A cysteine flanked by tyrosines on one helix marks the site on this target, a UPF0262 family protein from Rhodobacterales. The binder is a 65-residue, three-helix minibinder. All structures and effects on binding are a prediction model's best guesses, not measurements.

Target: MTERLSQITLESSDGRAPSPEIEQEQNVAIFDLIEENHFALKHAPAGPYQLALGLAGSRLTFDLKCEDGSAATQFTVTLGELRQIVKDYTQICASYYEAVRSKPPAEIEVLDEARRAIHLEGARTLITVLDDYAVLDEDTARRLFTLVCALAA

Starting design: MFLKIAFEFLFEFKINKKFNFEDYLKKYLEKYKEELKKNGEEVSEEEIERFYKALILLYRFNEDI

Here is the predicted structure of the unmutated complex.
């Protein structure tokens, strides 16, 4: 109950409108995260938390507030190996959306299998990168990774 | 036009959890047929089947992201 995110906002650095595909992914991930997630800060007041997630260059910033608006914590991580995984996920998703428009379902499914593997890699890497600051389950990490990809777009 | 209709289905179905998936899917299959006719395109059983299968796969994709 207290170990969750209650609100998520994305802090875009350039203000460009996302593509329809990116916007759809962002909306779905935010909806699913708010519905159910597990996110616990290691060295901060109890949640639930309001997250502002931002990306500037290689720096991913988590700004977390308690429900009353007081600061819970703020920390920044460097993307590191996440940067390549974000690129790979973005590429496979682009291939997937192109395939959905015109390709046989069997070809679409092959791309989706590849996408799921890269997405899981991204989620698990994010859990590791955040380990000094927070504990999160794999489903929460998958959806946060989707949002990192949306910010990087 | 394919993705526009598909995204509309996926988002509306996600936020309206009371709806029966098959009934809602039928509604959007008819919407896709209507858009094909409106654009002067042939409404073939093959294309409708492709849309149906692609939509199922896209639905699974959106559940995972």
């Amino acid at each position: 109950m207290t170990e969750r995110l209650s609100q998520i906002t994305l802090e875009s650095s350039d203000g460009r409108a996302p593509s329809p595909e990116i916007e759809q992914e962002q909306n779905v991930a935010i909806f699913d995260l708010i519905e159910e997630n597990h996110f616990a800060l290691k060295h901060a007041p109890a949640g639930p938390y309001q997250l502002a997630l931002g990306l500037a260059g290689s720096r991913l910033t988590f700004d977390l507030k308690c429900e009353d608006g007081s600061a819970a914590t703020q920390f920044t991580v460097t993307l590191g190996e996440l940067r390549q995984i974000v690129k790979d996920y973005t590429q496979i998703c682009a291939s997937y959306y192109e395939a959905v428009r015109s390709k046989p379902p069997a070809e679409i499914e092959v791309l989706d299998e590849a996408r799921r593997a890269i997405h899981l890699e991204g989620a698990r890497t994010l859990i590791t990168v955040l380990d000094d600051y927070a504990v999160l389950d794999e489903d929460t990490a998958r959806r946060l990774f989707t949002l990192v990809c949306a910010l990087a777009a | 036009m394919f993705l526009k209709i598909a995204f509309e289905f996926l988002f509306e179905f996600k936020i309206n959890k009371k709806f029966n998936f098959e009934d809602y899917l039928k509604k959007y299959l008819e919407k896709y047929k209507e858009e094909l006719k409106k654009n002067g395109e042939e409404v073939s059983e093959e294309e409708i089947e492709r849309f149906y299968k692609a939509l199922i796969l896209l639905y699974r994709f959106n559940e995972d992201i």

Each step is compared with the reference, the best design so far. At first this is the starting design, which has no dependable placement on the target.

## Step 1: N62F/D64S

Binder Asn62 and Asp64, near the end of helix 3, have no assignable contacts. The N62F/D64S variant is predicted to bind less tightly than the reference, and is dropped. It also lacks a reliable pose, so contacts cannot explain the decline.

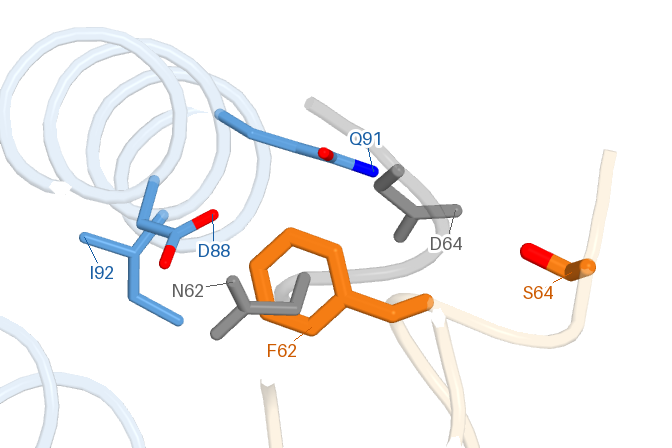
N62F/D64S overlaid near target Asp88, Gln91 and Ile92, with old side chains gray, new ones orange and target residues blue. Dashes in these pictures mark polar contacts in a single prediction; the text follows the consensus of the predictions, so the two can differ.

## Step 2: F2I/N62W

The binder loses a ring at Phe2 in helix 1 and gains one at Asn62, neither with known partners. The computed consequence is that binding worsens, so the starting design stays. Placement remains uncertain, and so does the cause.

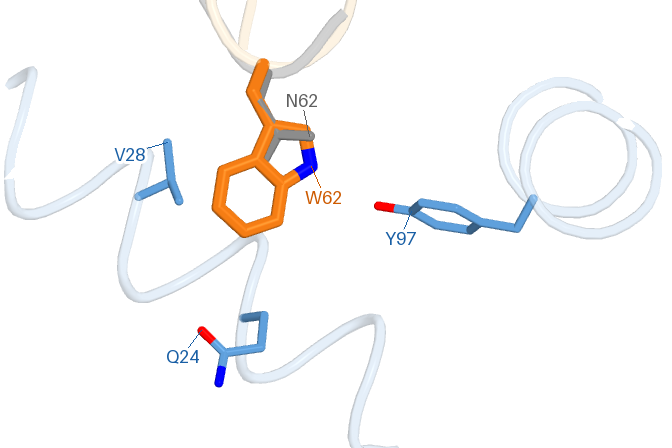
N62W with target Gln24, Val28 and Tyr97.

## Step 3: K14I/R50Y

These swaps remove positive charges at binder Lys14 in helix 1 and Arg50 in helix 3, whose contacts are undefined. As modelled, they render the binder less sticky toward the target. No clear pose emerges to suggest why, and neither is kept.

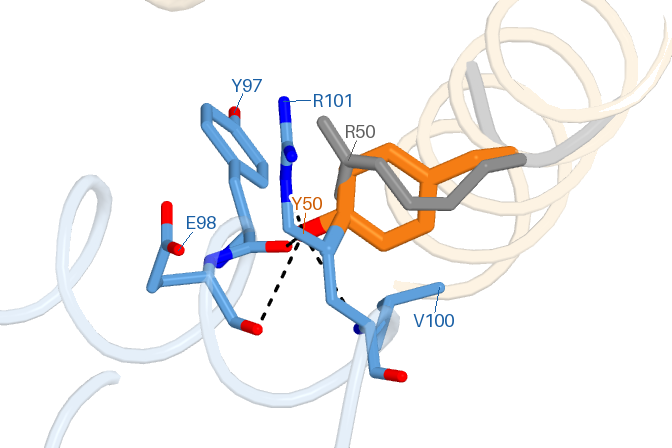
R50Y overlaid near target Tyr97, Glu98, Val100 and Arg101.

## Step 4: L3M/R50Q/L57Y

Binder Leu3 lies in helix 1, Arg50 and Leu57 in helix 3, all without established partners. Think of L3M/R50Q/L57Y as a large predicted upgrade to binding. It becomes the reference.

The binder now has a defined seat. Its Met3 rests on target Tyr97 and Arg101, and its Gln50 grazes that arginine. Binder Tyr57 makes a backbone hydrogen bond with target Tyr96 and lies against Val100, Pro105 and Ile108. A ring plausibly suits this nonpolar patch, and losing binder Arg50 may relieve repulsion from target Arg101, but the contributions cannot be separated.

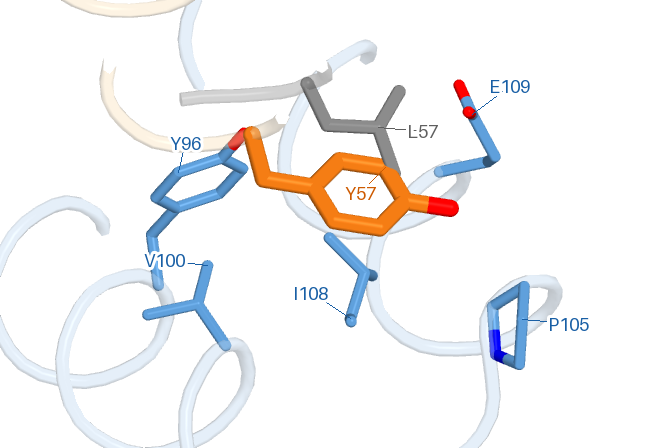
L57Y with target Tyr96, Val100, Pro105 and Ile108.

## Step 5: K17L/D64K

Binder Lys17, in a loop, forms a salt bridge with target Glu35. Binder Asp64 pairs with target Arg115, touches Arg116 and has a backbone hydrogen bond with Arg142. Applied to the reference, K17L/D64K strongly disfavors predicted binding and is discarded.

The pose becomes unreliable. Neither new side chain can keep its salt bridge, and a lysine facing the target's arginines is probably repelled.

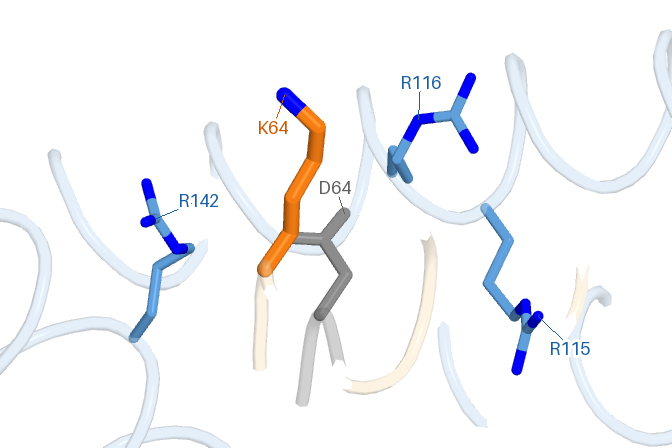
D64K with target Arg115, Arg116 and Arg142.

## Step 6: Y57W/D64R

Binder Tyr57 covers the patch around target Val100, while binder Asp64 pairs with target Arg115. The Y57W/D64R variant is expected to bind far less tightly, so the reference stands.

No dependable placement remains. Positive charge again faces the target's arginines, and tryptophan may be too bulky for the patch; either could be responsible.

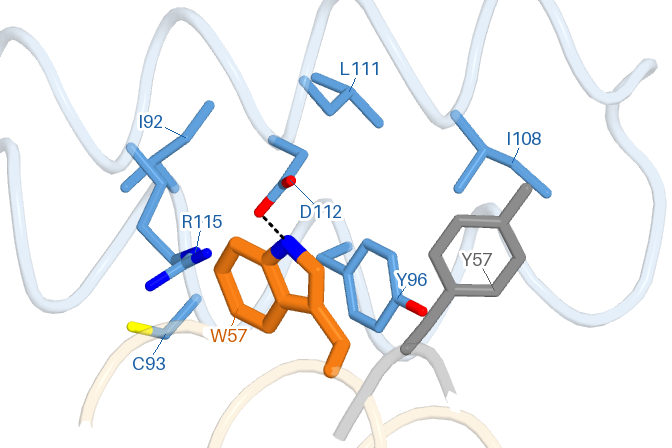
Y57W with target Cys93, Tyr96, Ile108 and Asp112.

## Step 7: F11W/A54V/F61P

In binder helix 1, Phe11 touches target Asn27 and Val28. In helix 3, Ala54 meets target Val100, and binder Phe61 nestles among target Glu25, Cys93, Tyr96, Tyr97 and Arg115. With these swaps, computed binding worsens sharply, and the set is rejected.

The binder loses its defined seat. Proline is a natural suspect, since it removes a well-surrounded ring and tends to break helices, but it is not tested alone.

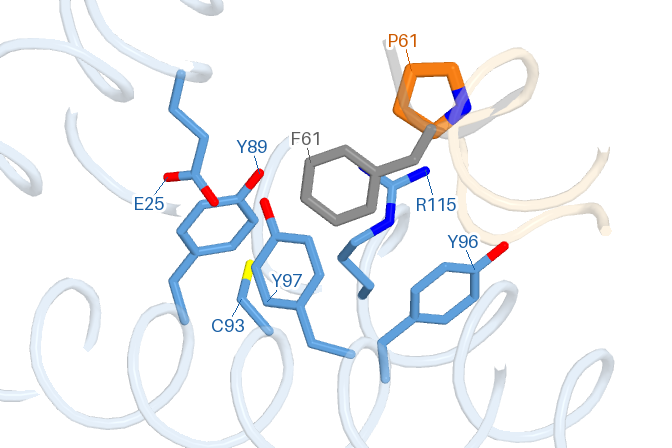
F61P overlaid on the earlier pose, with target Cys93, Tyr96, Tyr97 and Arg115.

## Step 8: Y57M/D64Y

Binder Tyr57 on the nonpolar patch and Asp64 beside the target's arginines change again. In the model, Y57M/D64Y leaves the binder about as sticky as before, and the reference is unchanged.

Binder Met57 keeps the tyrosine's contacts. Binder Tyr64 makes a backbone hydrogen bond with target Arg115 and leans on Arg116, His119 and Arg142. Binder Arg60 loses both a salt bridge with target Asp112 and an unfavorable approach to Arg116. Gains and losses may cancel, and binder position 64 apparently need not be acidic.

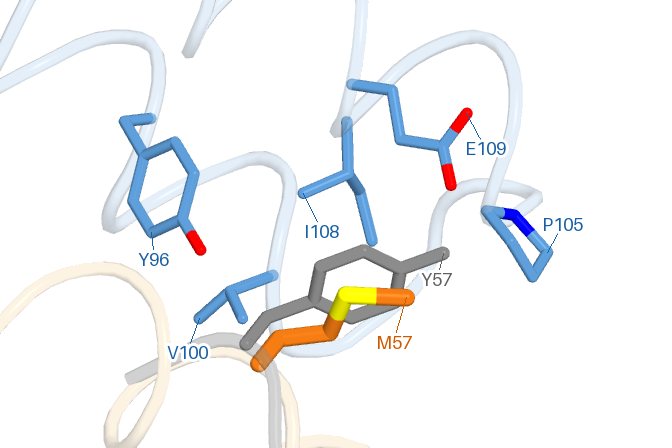
Y57M with target Tyr96, Val100, Pro105 and Ile108.

## Step 9: F11W/D64S

Binder Phe11 rests on target Asn27 and Val28, and binder Asp64 holds its salt bridge with target Arg115. Think of F11W/D64S as a predicted upgrade to binding. Both swaps enter the reference.

Binder Trp11 keeps the old partners and also reaches target Phe31. Binder Ser64 hydrogen-bonds to target Arg115 and retains the backbone bond with Arg142, while binder Tyr57 gains a hydrogen bond to target Glu109. The broader ring and new polar contacts may both help. Each swap appeared earlier in a losing set, so context seems to matter.

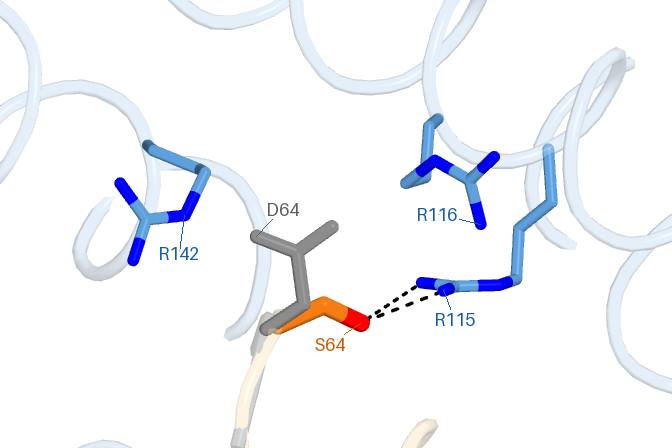
D64S with target Arg115, Arg116 and Arg142.

## Step 10: F7L/L29V/A54V

Binder Phe7, in helix 1, lies against target Pro20, Glu21, Gln24 and Tyr97. Binder Leu29, in helix 2, has no lasting target contact, and Ala54 meets target Val100. Applied to the reference, these swaps heavily disfavor modelled binding, and the variant is set aside.

Its pose is unresolved. A54V recurs from step 7, suggesting crowding at target Val100, though either companion could contribute.

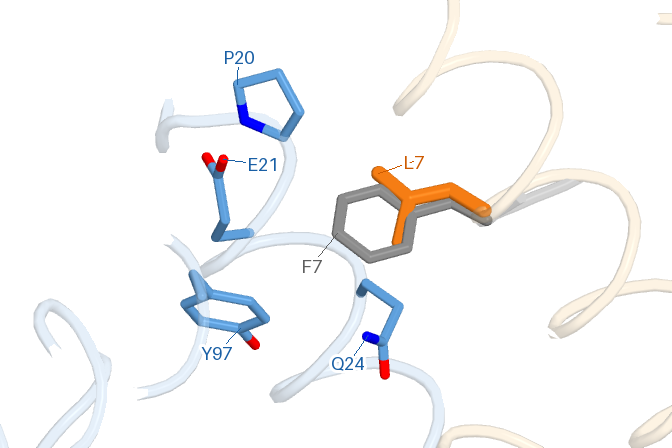
F7L overlaid on the earlier pose, with target Pro20, Glu21, Gln24 and Tyr97.

## Step 11: F61M/E63R

Binder Phe61 sits by target Cys93, Tyr96 and Tyr97; binder Glu63, also in helix 3, has no regular target partner. The F61M/E63R variant is predicted to bind much less tightly and is not kept.

The model cannot place it reliably. Flexible methionine may be a poor substitute for a flat ring among tyrosines, and E63R adds positive charge near an arginine-rich surface.

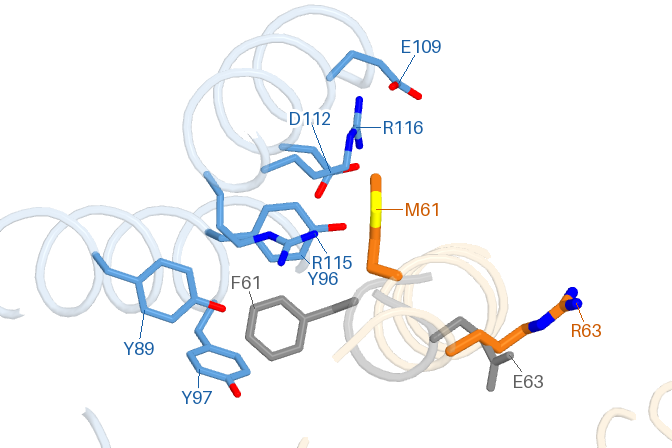
F61M/E63R overlaid on the earlier pose, with target Tyr96, Tyr97, Arg115 and Arg116.

## Step 12: F2D/L58H/R60K

Binder Phe2 touches target Arg101. In helix 3, binder Leu58 covers target Tyr97 and Val100, and binder Arg60 forms salt bridges with target Glu109 and Asp112, close to Arg116. The predicted consequence is that binding worsens greatly, so the reference stays.

New contacts cannot be trusted. Polar groups replace hydrophobic side chains at the interface, and lysine may span the target's acids less well than arginine.

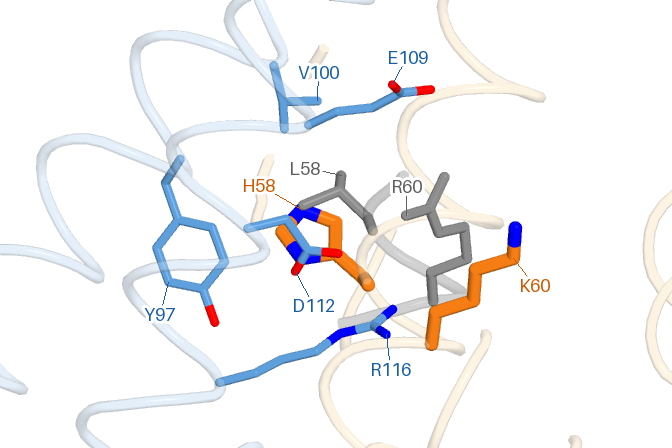
L58H/R60K with target Tyr97, Val100, Glu109 and Asp112.

## Step 13: F7L/Y52R

Binder Phe7 contacts target Pro20, Glu21, Gln24 and Tyr97, while binder Tyr52, in helix 3, has no persistent target partner. As modelled, F7L/Y52R renders the binder stickier, and this variant becomes the reference.

Binder Leu7 keeps only target Pro20 and Gln24, but adds a backbone hydrogen bond with the latter. The smaller side chain may let the helix settle better. Binder Arg52 stays off the interface, though an indirect benefit is possible. F7L now looks an unlikely sole cause of the loss in step 10.

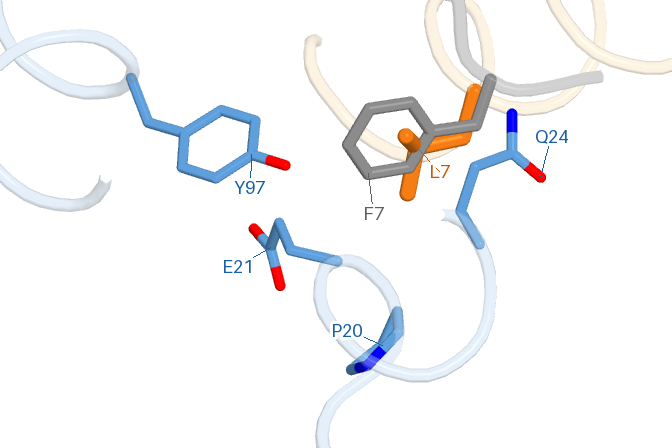
F7L with target Pro20, Glu21, Gln24 and Tyr97.

## Step 14: A54V/Y59K/N62F

Along binder helix 3, Ala54 meets target Val100, Tyr59 has no consistent target contact, and Asn62 just brushes target Gln24, Val28 and Asp32. Think of this set as a large predicted downgrade to binding. It is dropped.

The placement turns uncertain. Besides possible crowding by valine, phenylalanine may not fit the partly polar space around binder position 62.

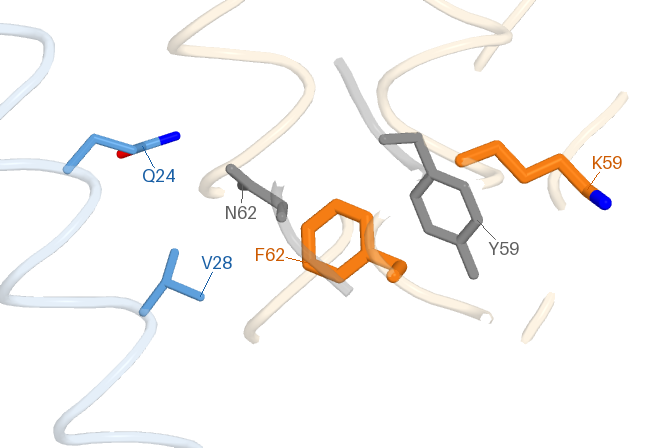
N62F/Y59K overlaid on the earlier pose, with target Gln24 and Val28.

## Step 15: E47K/A54V

Binder Glu47, in helix 3, makes no sustained contact with the target, whereas binder Ala54 abuts target Val100. Applied to the reference, E47K/A54V strongly disfavors computed binding and is rejected.

Again no reliable pose results. Every variant carrying A54V fares far worse, plausibly because branched valine needs more room and suits helices less than alanine. It never appears alone, however, and the charge reversal may also matter.

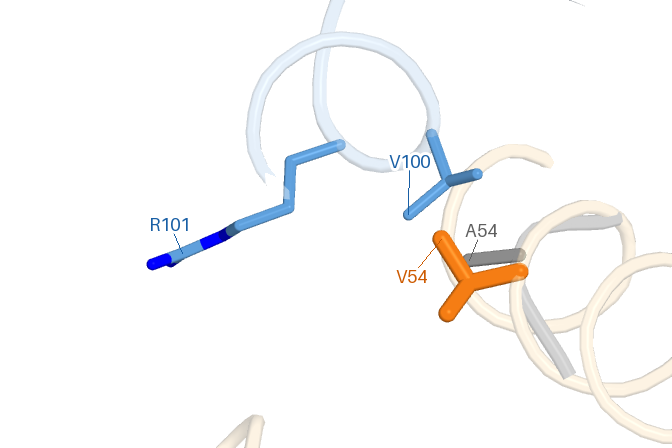
A54V overlaid on the earlier pose, with target Val100 and Arg101.

## Step 16: I15T/N62F

Binder Ile15, in helix 1, rests on target Phe31, and binder Asn62 skims target Gln24, Val28 and Asp32. The I15T/N62F variant is expected to bind far less tightly, and the reference holds.

Its position on the target is unsettled. Threonine offers less nonpolar surface to target Phe31. Rings at binder position 62 also accompany losses in steps 1, 2 and 14, so both swaps are suspect.

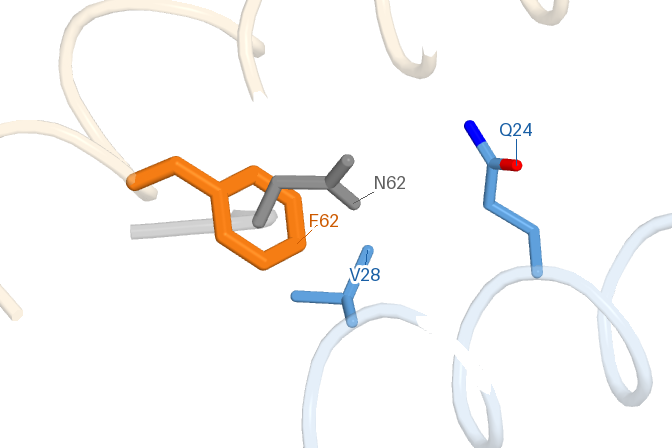
N62F overlaid on the earlier pose, with target Gln24 and Val28.

## What the predictions favor

The best design is the reference from step 13, carrying L3M/F7L/F11W/R50Q/Y52R/L57Y/D64S. It is predicted to bind far better than the start, with a confidently modelled interface.

Final design: MFMKIALEFLWEFKINKKFNFEDYLKKYLEKYKEELKKNGEEVSEEEIEQFRKALIYLYRFNESI

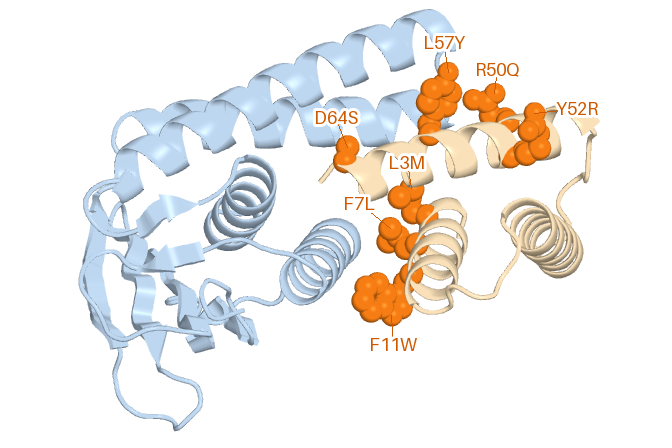
The whole final complex, with the target pale blue, the binder pale orange and side chains that differ from the start as orange spheres.

The predictions favor a hydrophobic face on binder helix 3: an aromatic ring at 61 beside target Cys93 and its tyrosines, leucine at 58, and small alanine at 54 against target Val100. Tyrosine at binder position 57 covers target Pro105 and Ile108, though methionine appears tolerable.

Binder helix 1 extends that face. Its Phe2 meets target Arg101, its Met3 target Tyr97, its Leu7 target Pro20 and Gln24, and its Trp11 and Ile15 target Phe31.

Around these, the predictions favor matched polar groups. Binder Lys14 and Lys17 pair with target Asp32 and Glu35 respectively, and binder Arg60 with target Glu109 and Asp112. Neutral hydrogen-bonding residues, binder Gln50 and Ser64, face the target's arginines.

On the binder, the predictions argue against positive charge at 64, valine at 54, large rings at 62, losing the ring at 61, and polar replacements on the hydrophobic face. Each warning is an inference from swaps made in combination.